# Fitting a minibinder to an immunity protein

The target is an immunity protein 45 domain-containing protein from Gammaproteobacteria: MEWKKLVELEDENLWRGTVFRFPATYPFEPVVDFMLFLDSASESGFSLVCTTGYKSGHHEGGLPLEARAKGKVQAISKTRLIENWTNWVYPETSVTEVQVSEGYTQEIGIIA

The starting binder has 80 residues: SLAELSPRDTAYVKRAHKKSVFMLKAAGKITDEEAALLMAAGEDAVNAFRRLKAREGPDLEPNFDIVARIVLGQLEELRQ

Modelled complex:
């Protein structure tokens, strides 16, 4: 699984399954993952779900319409997410500390 | 009619309540005065979740969507 700093990512479009990893505080564990998923109930069509620790599987908020990438693409704007990290995702963590990955990888070779 | 809630889940509700108020303020959906009043209502939000859990059952866990709906209810009460 490849991690990059979100603020250094070159791609402007963030797709469903994108994972954000960042430092957190109580009641979360010291590091938490939120994953971007398709949610028709959200204004943008996207929401965040916690995928780690004691809140794993729980909804962590819908992204607003403003977060939607422009055009006919089903994605979130990286630039707008970075600009609004504190307002939309997690106020206590600087966006510069956020790592991003395209998604969880399947490691089929381990089965053997 | 108030279900038990762990200290950890109580902290989660209070945190999610603050996040929901921040999001409403940043979106321009509430005034600064309304945001200040809602920020002071964290314990009321915990009790609202505990009432919901009493109705829905002991397996109900807090998440952001549930707490955000509680905040919208608090806002509606302020505006009456």
């Amino acid at each position: 699984m490849e991690w990059k700093k979100l603020v250094e990512l070159e791609d402007e479009n963030l797709w469903r399954g994108t994972v954000f990893r960042f430092p957190a505080t109580y009641p979360f564990e010291p590091v938490v993952d939120f994953m971007l998923f398709l949610d028709s109930a959200s204004e943008s069509g996207f929401s965040l779900v916690c995928t780690t620790g004691y809140k794993s599987g729980h909804h962590e908020g819908g992204l607003p319409l403003e977060a939607r990438a422009k055009g006919k693409v089903q994605a979130i704007s990286k630039t707008r997410l970075i600009e609004n990290w504190t307002n939309w995702v997690y106020p206590e963590t600087s966006v510069t500390e956020v790592q991003v990955s395209e998604g969880y990888t399947q490691e089929i070779g381990i089965i053997a | 009619s108030l279900a038990e809630l762990s200290p950890r889940d109580t902290a989660y509700v209070k945190r999610a309540h603050k996040k929901s108020v921040f999001m409403l303020k940043a979106a321009g959906k509430i005034t600064d005065e309304e945001a200040a009043l809602l920020m002071a209502a964290g314990e009321d939000a915990v009790n609202a979740f505990r009432r919901l859990k009493a109705r829905e059952g002991p397996d109900l866990e807090p998440n952001f969507d549930i707490v955000a709906r509680i905040v919208l209810g608090q806002l509606e009460e302020l505006r009456q």

The site consists mostly of target loops, around Tyr26–Phe28, Tyr54–Gly62 and Tyr90–Glu92, with a helical stretch at Thr86–Val89. The binder meets it with helix 1, a loop and the start of helix 3. All structures and binding effects here are computed, not measured. Every change is made in the binder, and the starting design is the first running best.

## Round 1

What follows from changing arginine 8 to tyrosine and lysine 19 to isoleucine, both in helix 1? The pair is predicted to be very harmful, and no reliable complex emerges. Arg8 forms a salt bridge with target Glu29, and Lys19 hydrogen-bonds to the backbone of target Glu60 and Val89. Neither replacement carries a charge, and isoleucine's side chain cannot hydrogen-bond.

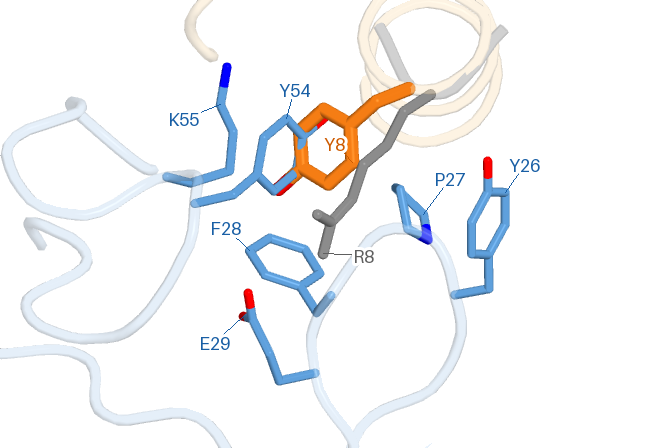
Arginine 8 to tyrosine, overlaid on the earlier pose near target Tyr26 and Glu29, with the old side chain gray, the new orange and the target blue. Each close-up shows one of several predicted models, with close polar atoms joined by dashes; the description keeps to bonds found in a majority of the models.

## Round 2

How do proline 7 to tyrosine, proline 62 to tyrosine and aspartate 65 to threonine fare? The variant is far inferior by the score, its placement uncertain. Loop residue Pro62 makes a backbone hydrogen bond to target Lys55, and Asp65 in helix 3 bonds to target His59. Removing prolines may loosen the binder's backbone.

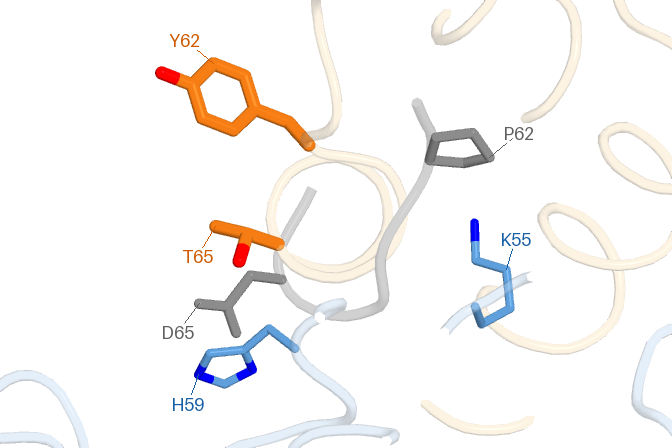
Proline 62 to tyrosine and aspartate 65 to threonine, overlaid on the earlier pose near target Lys55 and His59.

## Round 3

What about arginine 8 to histidine, alanine 36 to glutamate and asparagine 63 to isoleucine? Together they are predicted to be very harmful, leaving no trustworthy binding mode. Histidine is shorter than Arg8 and mostly neutral, so the bridge to target Glu29 probably goes. Asn63's contact with target His58 is also at stake, while Ala36 lies off the interface.

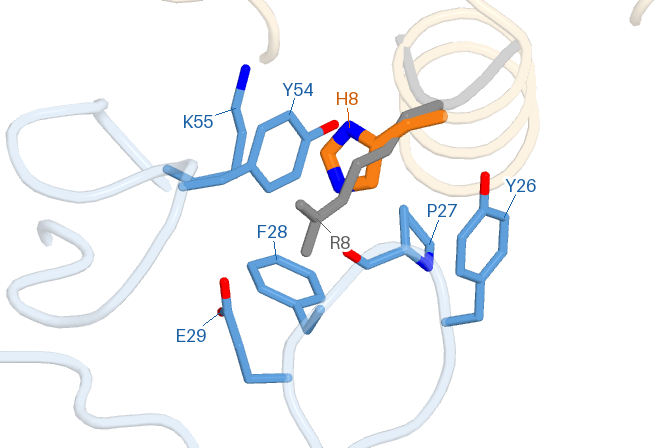
Arginine 8 to histidine, overlaid on the earlier pose near target Pro27 and Glu29.

## Round 4

What comes of methionine 23 to lysine and glycine 42 to alanine? This design is superior by the score and becomes the running best. Met23 only grazes the target, whereas Lys23 hydrogen-bonds to the backbone of target Gly62. Binder Lys18 and Lys19 also gain salt bridges to target Glu92 and Glu60. Ala42 makes no lasting contact but may steady helix 2, so either change could contribute.

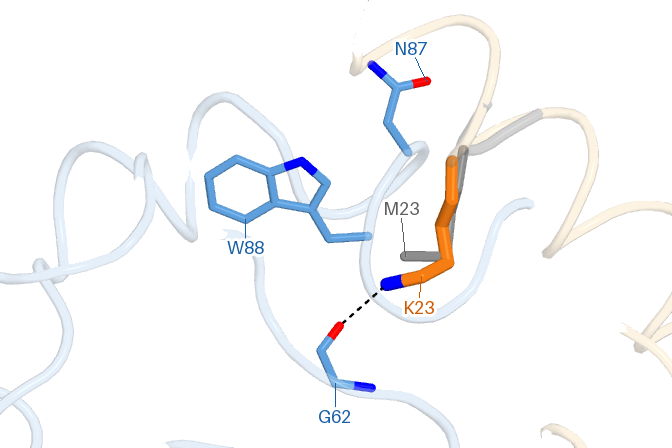
Methionine 23 to lysine, near target Gly62, Asn87 and Trp88.

## Round 5

How does helix 1 take arginine 15 to isoleucine, lysine 18 to arginine and alanine 26 to leucine? The set is predicted to be very harmful. Arg18 still pairs with target Glu92, and Leu26 still touches target Asn87. The likelier cause is Ile15, which retains only target Pro27, giving up arginine's hydrogen bonds, its bridge to Glu92 and its packing against Phe28 and Tyr90.

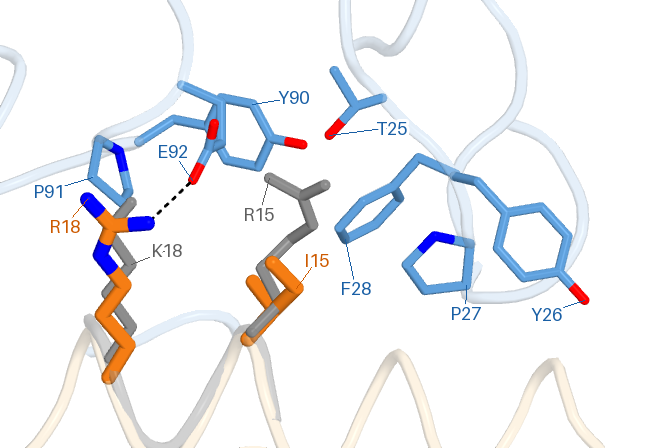
Arginine 15 to isoleucine and lysine 18 to arginine, near target Pro27, Tyr90 and Glu92.

## Round 6

What happens with arginine 8 to glutamine, arginine 15 to tyrosine and alanine 35 to glutamate? The result is far superior by the score, and all three carry into the running best. Tyr15 lies against target Phe28, Tyr90 and Pro91 and hydrogen-bonds to Glu60; a ring with a polar tip plausibly suits this mixed surface. Gln8 keeps the packing on target Tyr26, Pro27 and Tyr54, and Glu35 is off the interface. Both arginine salt bridges prove dispensable here, though no single change can claim the gain.

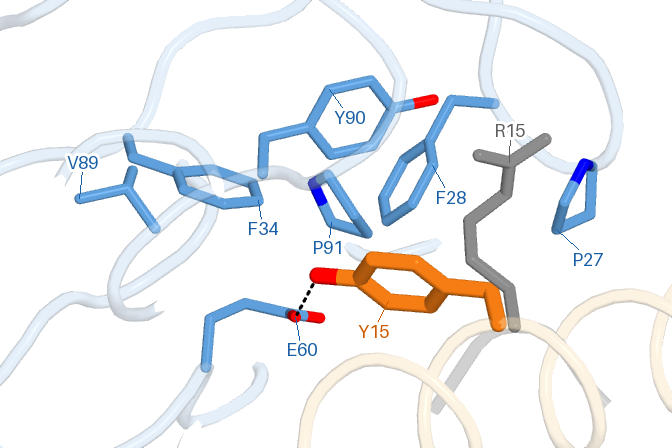
Arginine 15 to tyrosine, near target Phe28, Glu60, Tyr90 and Pro91.

## Round 7

Where do glutamine 8 to histidine, tyrosine 15 to arginine and glutamate 43 to asparagine lead? They are predicted to be very harmful, and the complex is poorly defined. Losing Tyr15's ring may matter, although arginine docks there in earlier designs. Glu43, in helix 2, has no lasting target contact to lose.

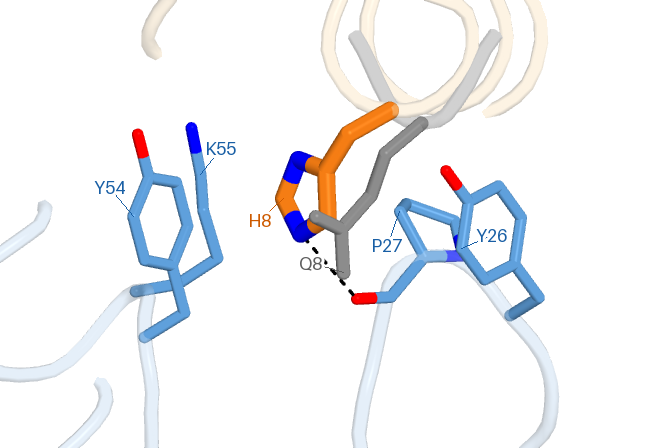
Glutamine 8 to histidine, near target Tyr26, Pro27 and Tyr54.

## Round 8

And glutamine 8 to histidine with lysine 23 to arginine and asparagine 63 to arginine? This combination is predicted to be harmless but no real gain, so the running best stays. His8 still rests on target Pro27 and Tyr54. Arg23 keeps the bond to target Gly62 and adds Trp88, while Arg63 makes no lasting contact. These gains may offset losses elsewhere, including binder Tyr12's packing on target Phe28.

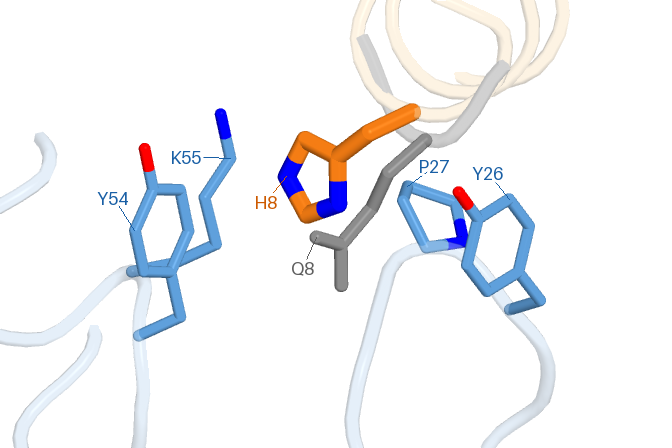
Glutamine 8 to histidine, beside target Pro27, Tyr54 and Lys55.

## Round 9

What results from aspartate 9 to glutamate, lysine 18 to methionine and phenylalanine 22 to methionine? The design is far inferior by the score and finds no convincing placement. Lys18 and Phe22 both cover target Pro91, and Lys18 pairs with target Glu92. Methionine supplies neither charge nor ring, which probably matters more than lengthening the peripheral Asp9.

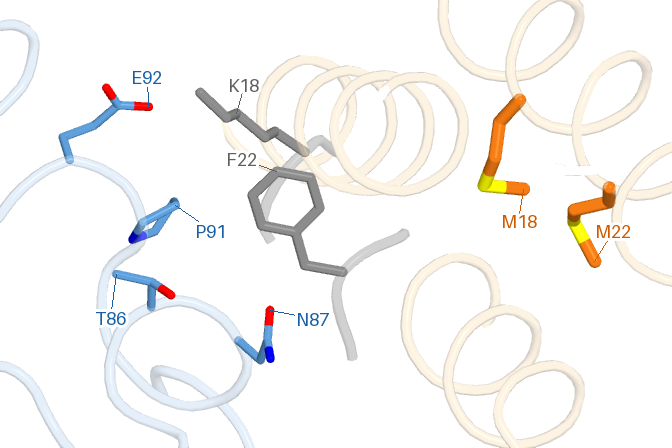
Lysine 18 and phenylalanine 22 to methionine, overlaid on the earlier pose near target Pro91 and Glu92.

## Round 10

How do proline 7 to aspartate, glutamine 8 to isoleucine and tyrosine 12 to glutamate perform? The prediction is that they are very harmful. Glu12 gains a salt bridge to target Lys55 but loses tyrosine's contacts with target Phe28 and Glu60, apparently a poor trade. Ile8 drops a hydrogen bond to target Pro27's backbone, and Asp7 remains marginal.

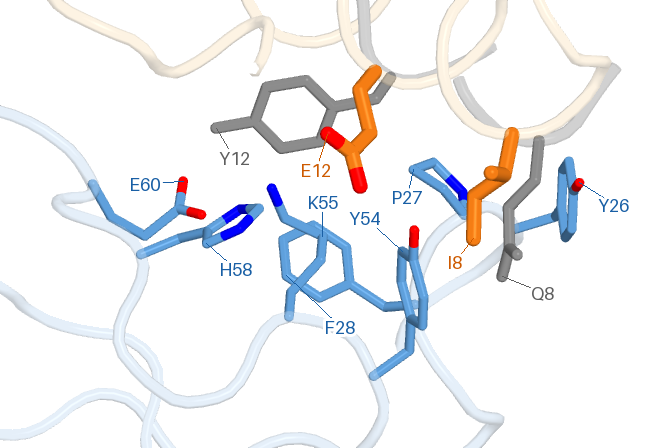
Tyrosine 12 to glutamate and glutamine 8 to isoleucine, near target Pro27, Phe28 and Lys55.

## Round 11

What of alanine 11 to tyrosine and tyrosine 15 to serine? By the score the pair is far inferior, with no dependable complex. Ala11 sits against target Tyr26 and Pro27, where a ring adds considerable bulk. Serine keeps a hydroxyl but is probably too short to span target Phe28, Tyr90 and Glu60 as Tyr15 does.

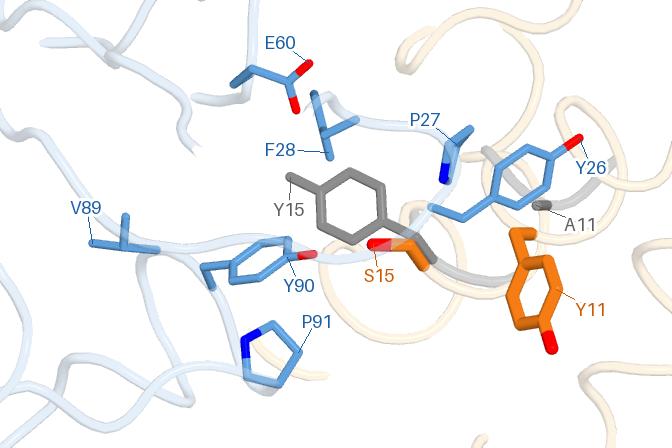
Alanine 11 to tyrosine and tyrosine 15 to serine, near target Tyr26, Phe28 and Tyr90.

## Round 12

What do glutamine 8 to histidine, phenylalanine 64 to tyrosine and glutamine 74 to phenylalanine bring? They are predicted to be harmful. His8 keeps glutamine's contacts and adds target Lys55. In helix 3, Tyr64 still packs against target Glu60 and Gly61, and Phe74 stays off the interface. The contacts do not explain the decline.

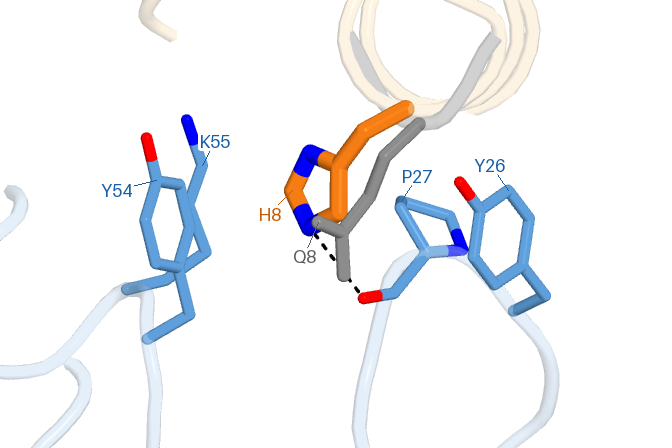
Glutamine 8 to histidine, among target Tyr26, Pro27, Tyr54 and Lys55.

## Round 13

How about tyrosine 12 to lysine, phenylalanine 22 to isoleucine and aspartate 65 to leucine? The variant is far inferior by the score, its docking unresolved. Two rings vanish, one from target Pro27 and Phe28, the other from target Pro91. Lys12 might also repel target Lys55. Asp65 by now only brushes target His59.

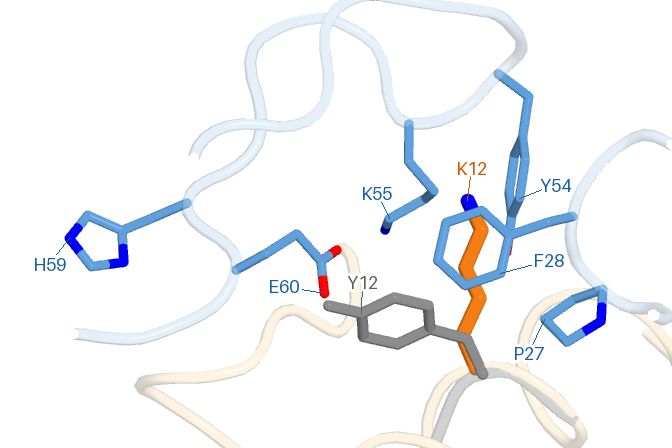
Tyrosine 12 to lysine, overlaid on the earlier pose near target Phe28, Lys55 and Glu60.

## Round 14

What is the effect of glutamine 8 to isoleucine and alanine 11 to tyrosine? It is predicted to be harmful. Ile8 keeps its packing but cannot hydrogen-bond to target Pro27's backbone. Tyr11 reaches only the target residues alanine already touches, and binder Tyr15 slips off target Pro91, suggesting that the bulk nudges the helix.

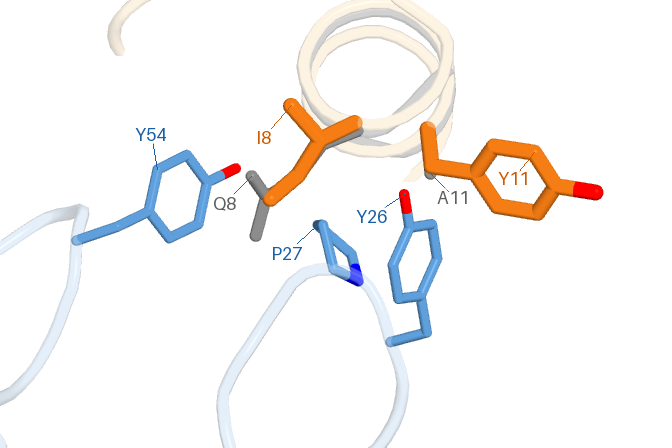
Glutamine 8 to isoleucine and alanine 11 to tyrosine, near target Tyr26, Pro27 and Tyr54.

## Round 15

How do tyrosine 15 to isoleucine and lysine 23 to phenylalanine compare? The design is inferior by the score. Ile15 touches target Pro27, Tyr90 and Pro91 but loses Phe28 and the bond to Glu60. Phe23 trades the bond to target Gly62 for packing on target Pro64 and Trp88. Nonpolar contact seemingly fails to repay the lost hydrogen bonds.

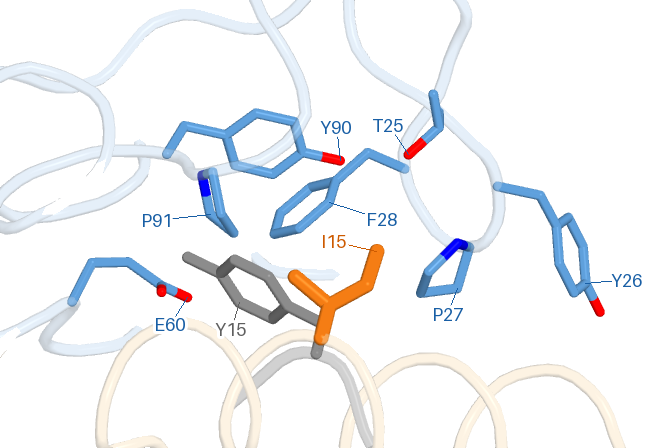
Tyrosine 15 to isoleucine, near target Pro27, Glu60 and Tyr90.

## Round 16

What follows tyrosine 12 to aspartate, phenylalanine 22 to threonine and proline 62 to aspartate? These are predicted to be very harmful, and no credible arrangement appears. Short polar groups replace both rings, probably uncovering target Phe28 and Pro91. Asp12 may repel target Glu60, and Asp62 may relax the loop that bonds to target Lys55.

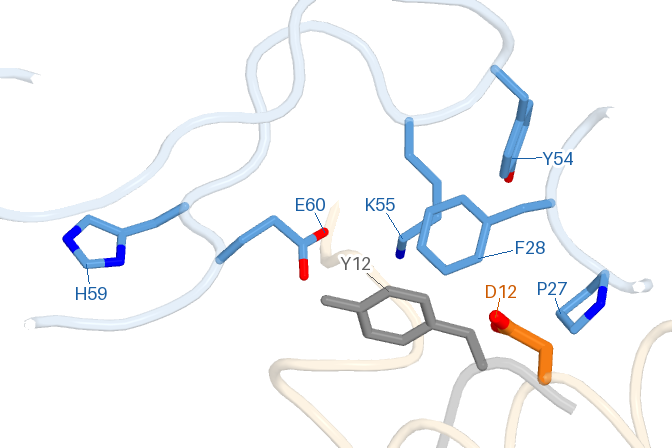
Tyrosine 12 to aspartate, near target Phe28, Lys55 and Glu60.

## Round 17

What about tyrosine 15 to glycine, lysine 18 to tyrosine and asparagine 63 to tyrosine? The score finds this far inferior, and the binder's position is uncertain. Glycine removes the ring facing target Phe28 and Tyr90 and tends to destabilize helices. Tyr18 cannot form the salt bridge with target Glu92, while Asn63 has little contact to lose.

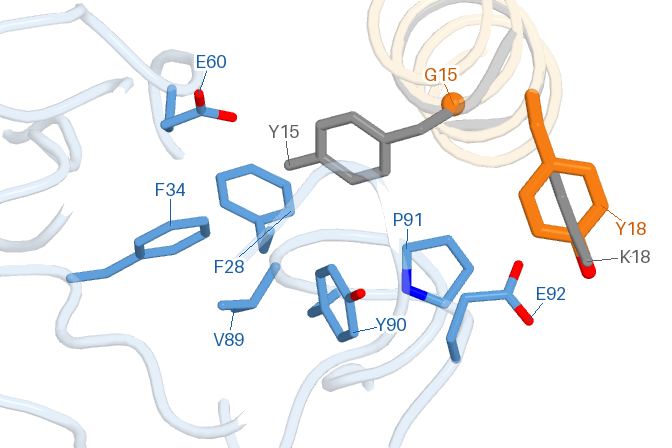
Tyrosine 15 to glycine and lysine 18 to tyrosine, overlaid on the earlier pose near target Tyr90 and Glu92.

## Round 18

How do proline 7 to methionine, alanine 11 to valine and tyrosine 12 to tryptophan turn out? They are predicted to be very harmful. Met7 and Val11 both pack on target Tyr26, and Trp12 keeps tyrosine's bond to target Glu60 while reaching His58. However, the binder's loop lets go: Glu61 loses target His58, and Pro62 loses target Lys55. The larger ring may crowd it out.

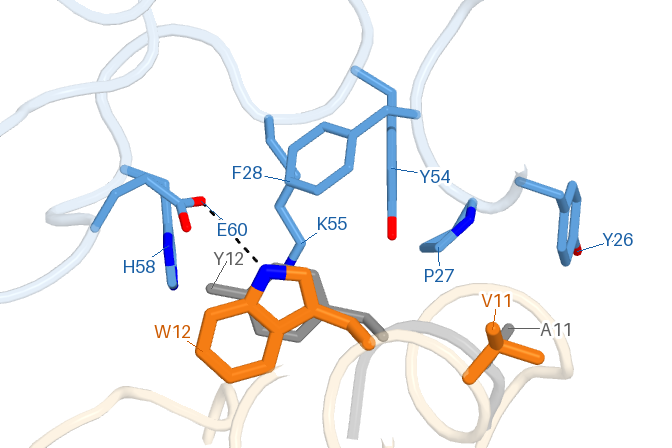
Tyrosine 12 to tryptophan and alanine 11 to valine, near target Pro27, His58 and Glu60.

## Round 19

What comes of aspartate 9 to tryptophan, tyrosine 15 to glutamate and phenylalanine 64 to glutamine? The variant is far inferior by the score and lacks a reliable binding mode. Glu15 would put negative charge near target Glu60 and Glu92. Gln64 removes the ring covering target Glu60 and Gly61, and Trp9 adds bulk near target Tyr54.

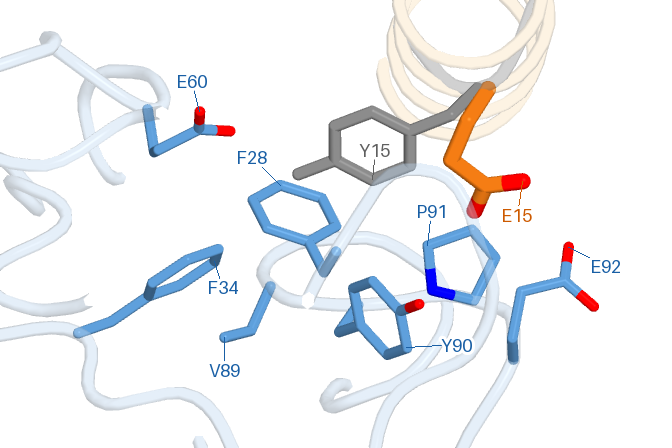
Tyrosine 15 to glutamate, overlaid on the earlier pose near target Glu60, Tyr90 and Glu92.

## What the target wants

The best design overall comes from round 6, is far superior to the start by the score, and has a confidently modelled interface: SLAELSPQDTAYVKYAHKKSVFKLKAAGKITDEEEALLMAAAEDAVNAFRRLKAREGPDLEPNFDIVARIVLGQLEELRQ

It carries Gln8, Tyr15, Lys23, Glu35 and Ala42.

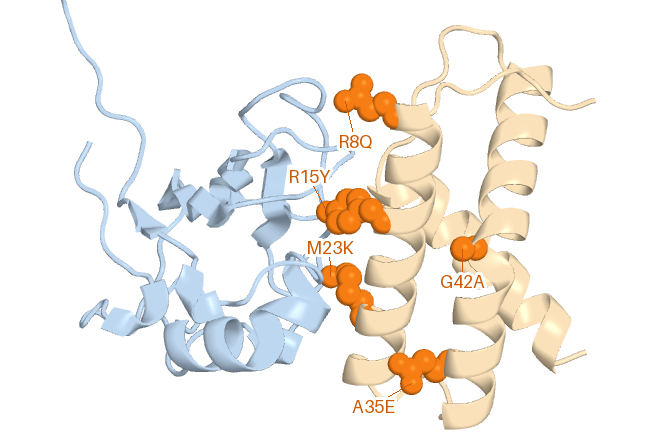
The final complex, target pale blue and binder pale orange, with side chains that differ from the start as orange spheres.

Because changes come in groups, preferences at single positions are inferences. The predictions favor tyrosines at binder positions 12 and 15, packing around target Phe28 and hydrogen-bonding to Glu60. They favor glutamine at 8, with histidine sometimes tolerated, and a small residue at 11, both facing target Tyr26 and Pro27. Further along, they favor lysines at 18 and 19 for target Glu92 and Glu60, phenylalanine at 22 over target Pro91, and lysine or arginine at 23 for the backbone of target Gly62. Binder Glu61, Pro62 and Phe64 complete the modelled interface along target Lys55–Gly61.

The predictions disfavor swapping the interface rings for small or charged groups, replacing hydrogen-bond donors with purely nonpolar side chains, and adding bulk at 11 or 12.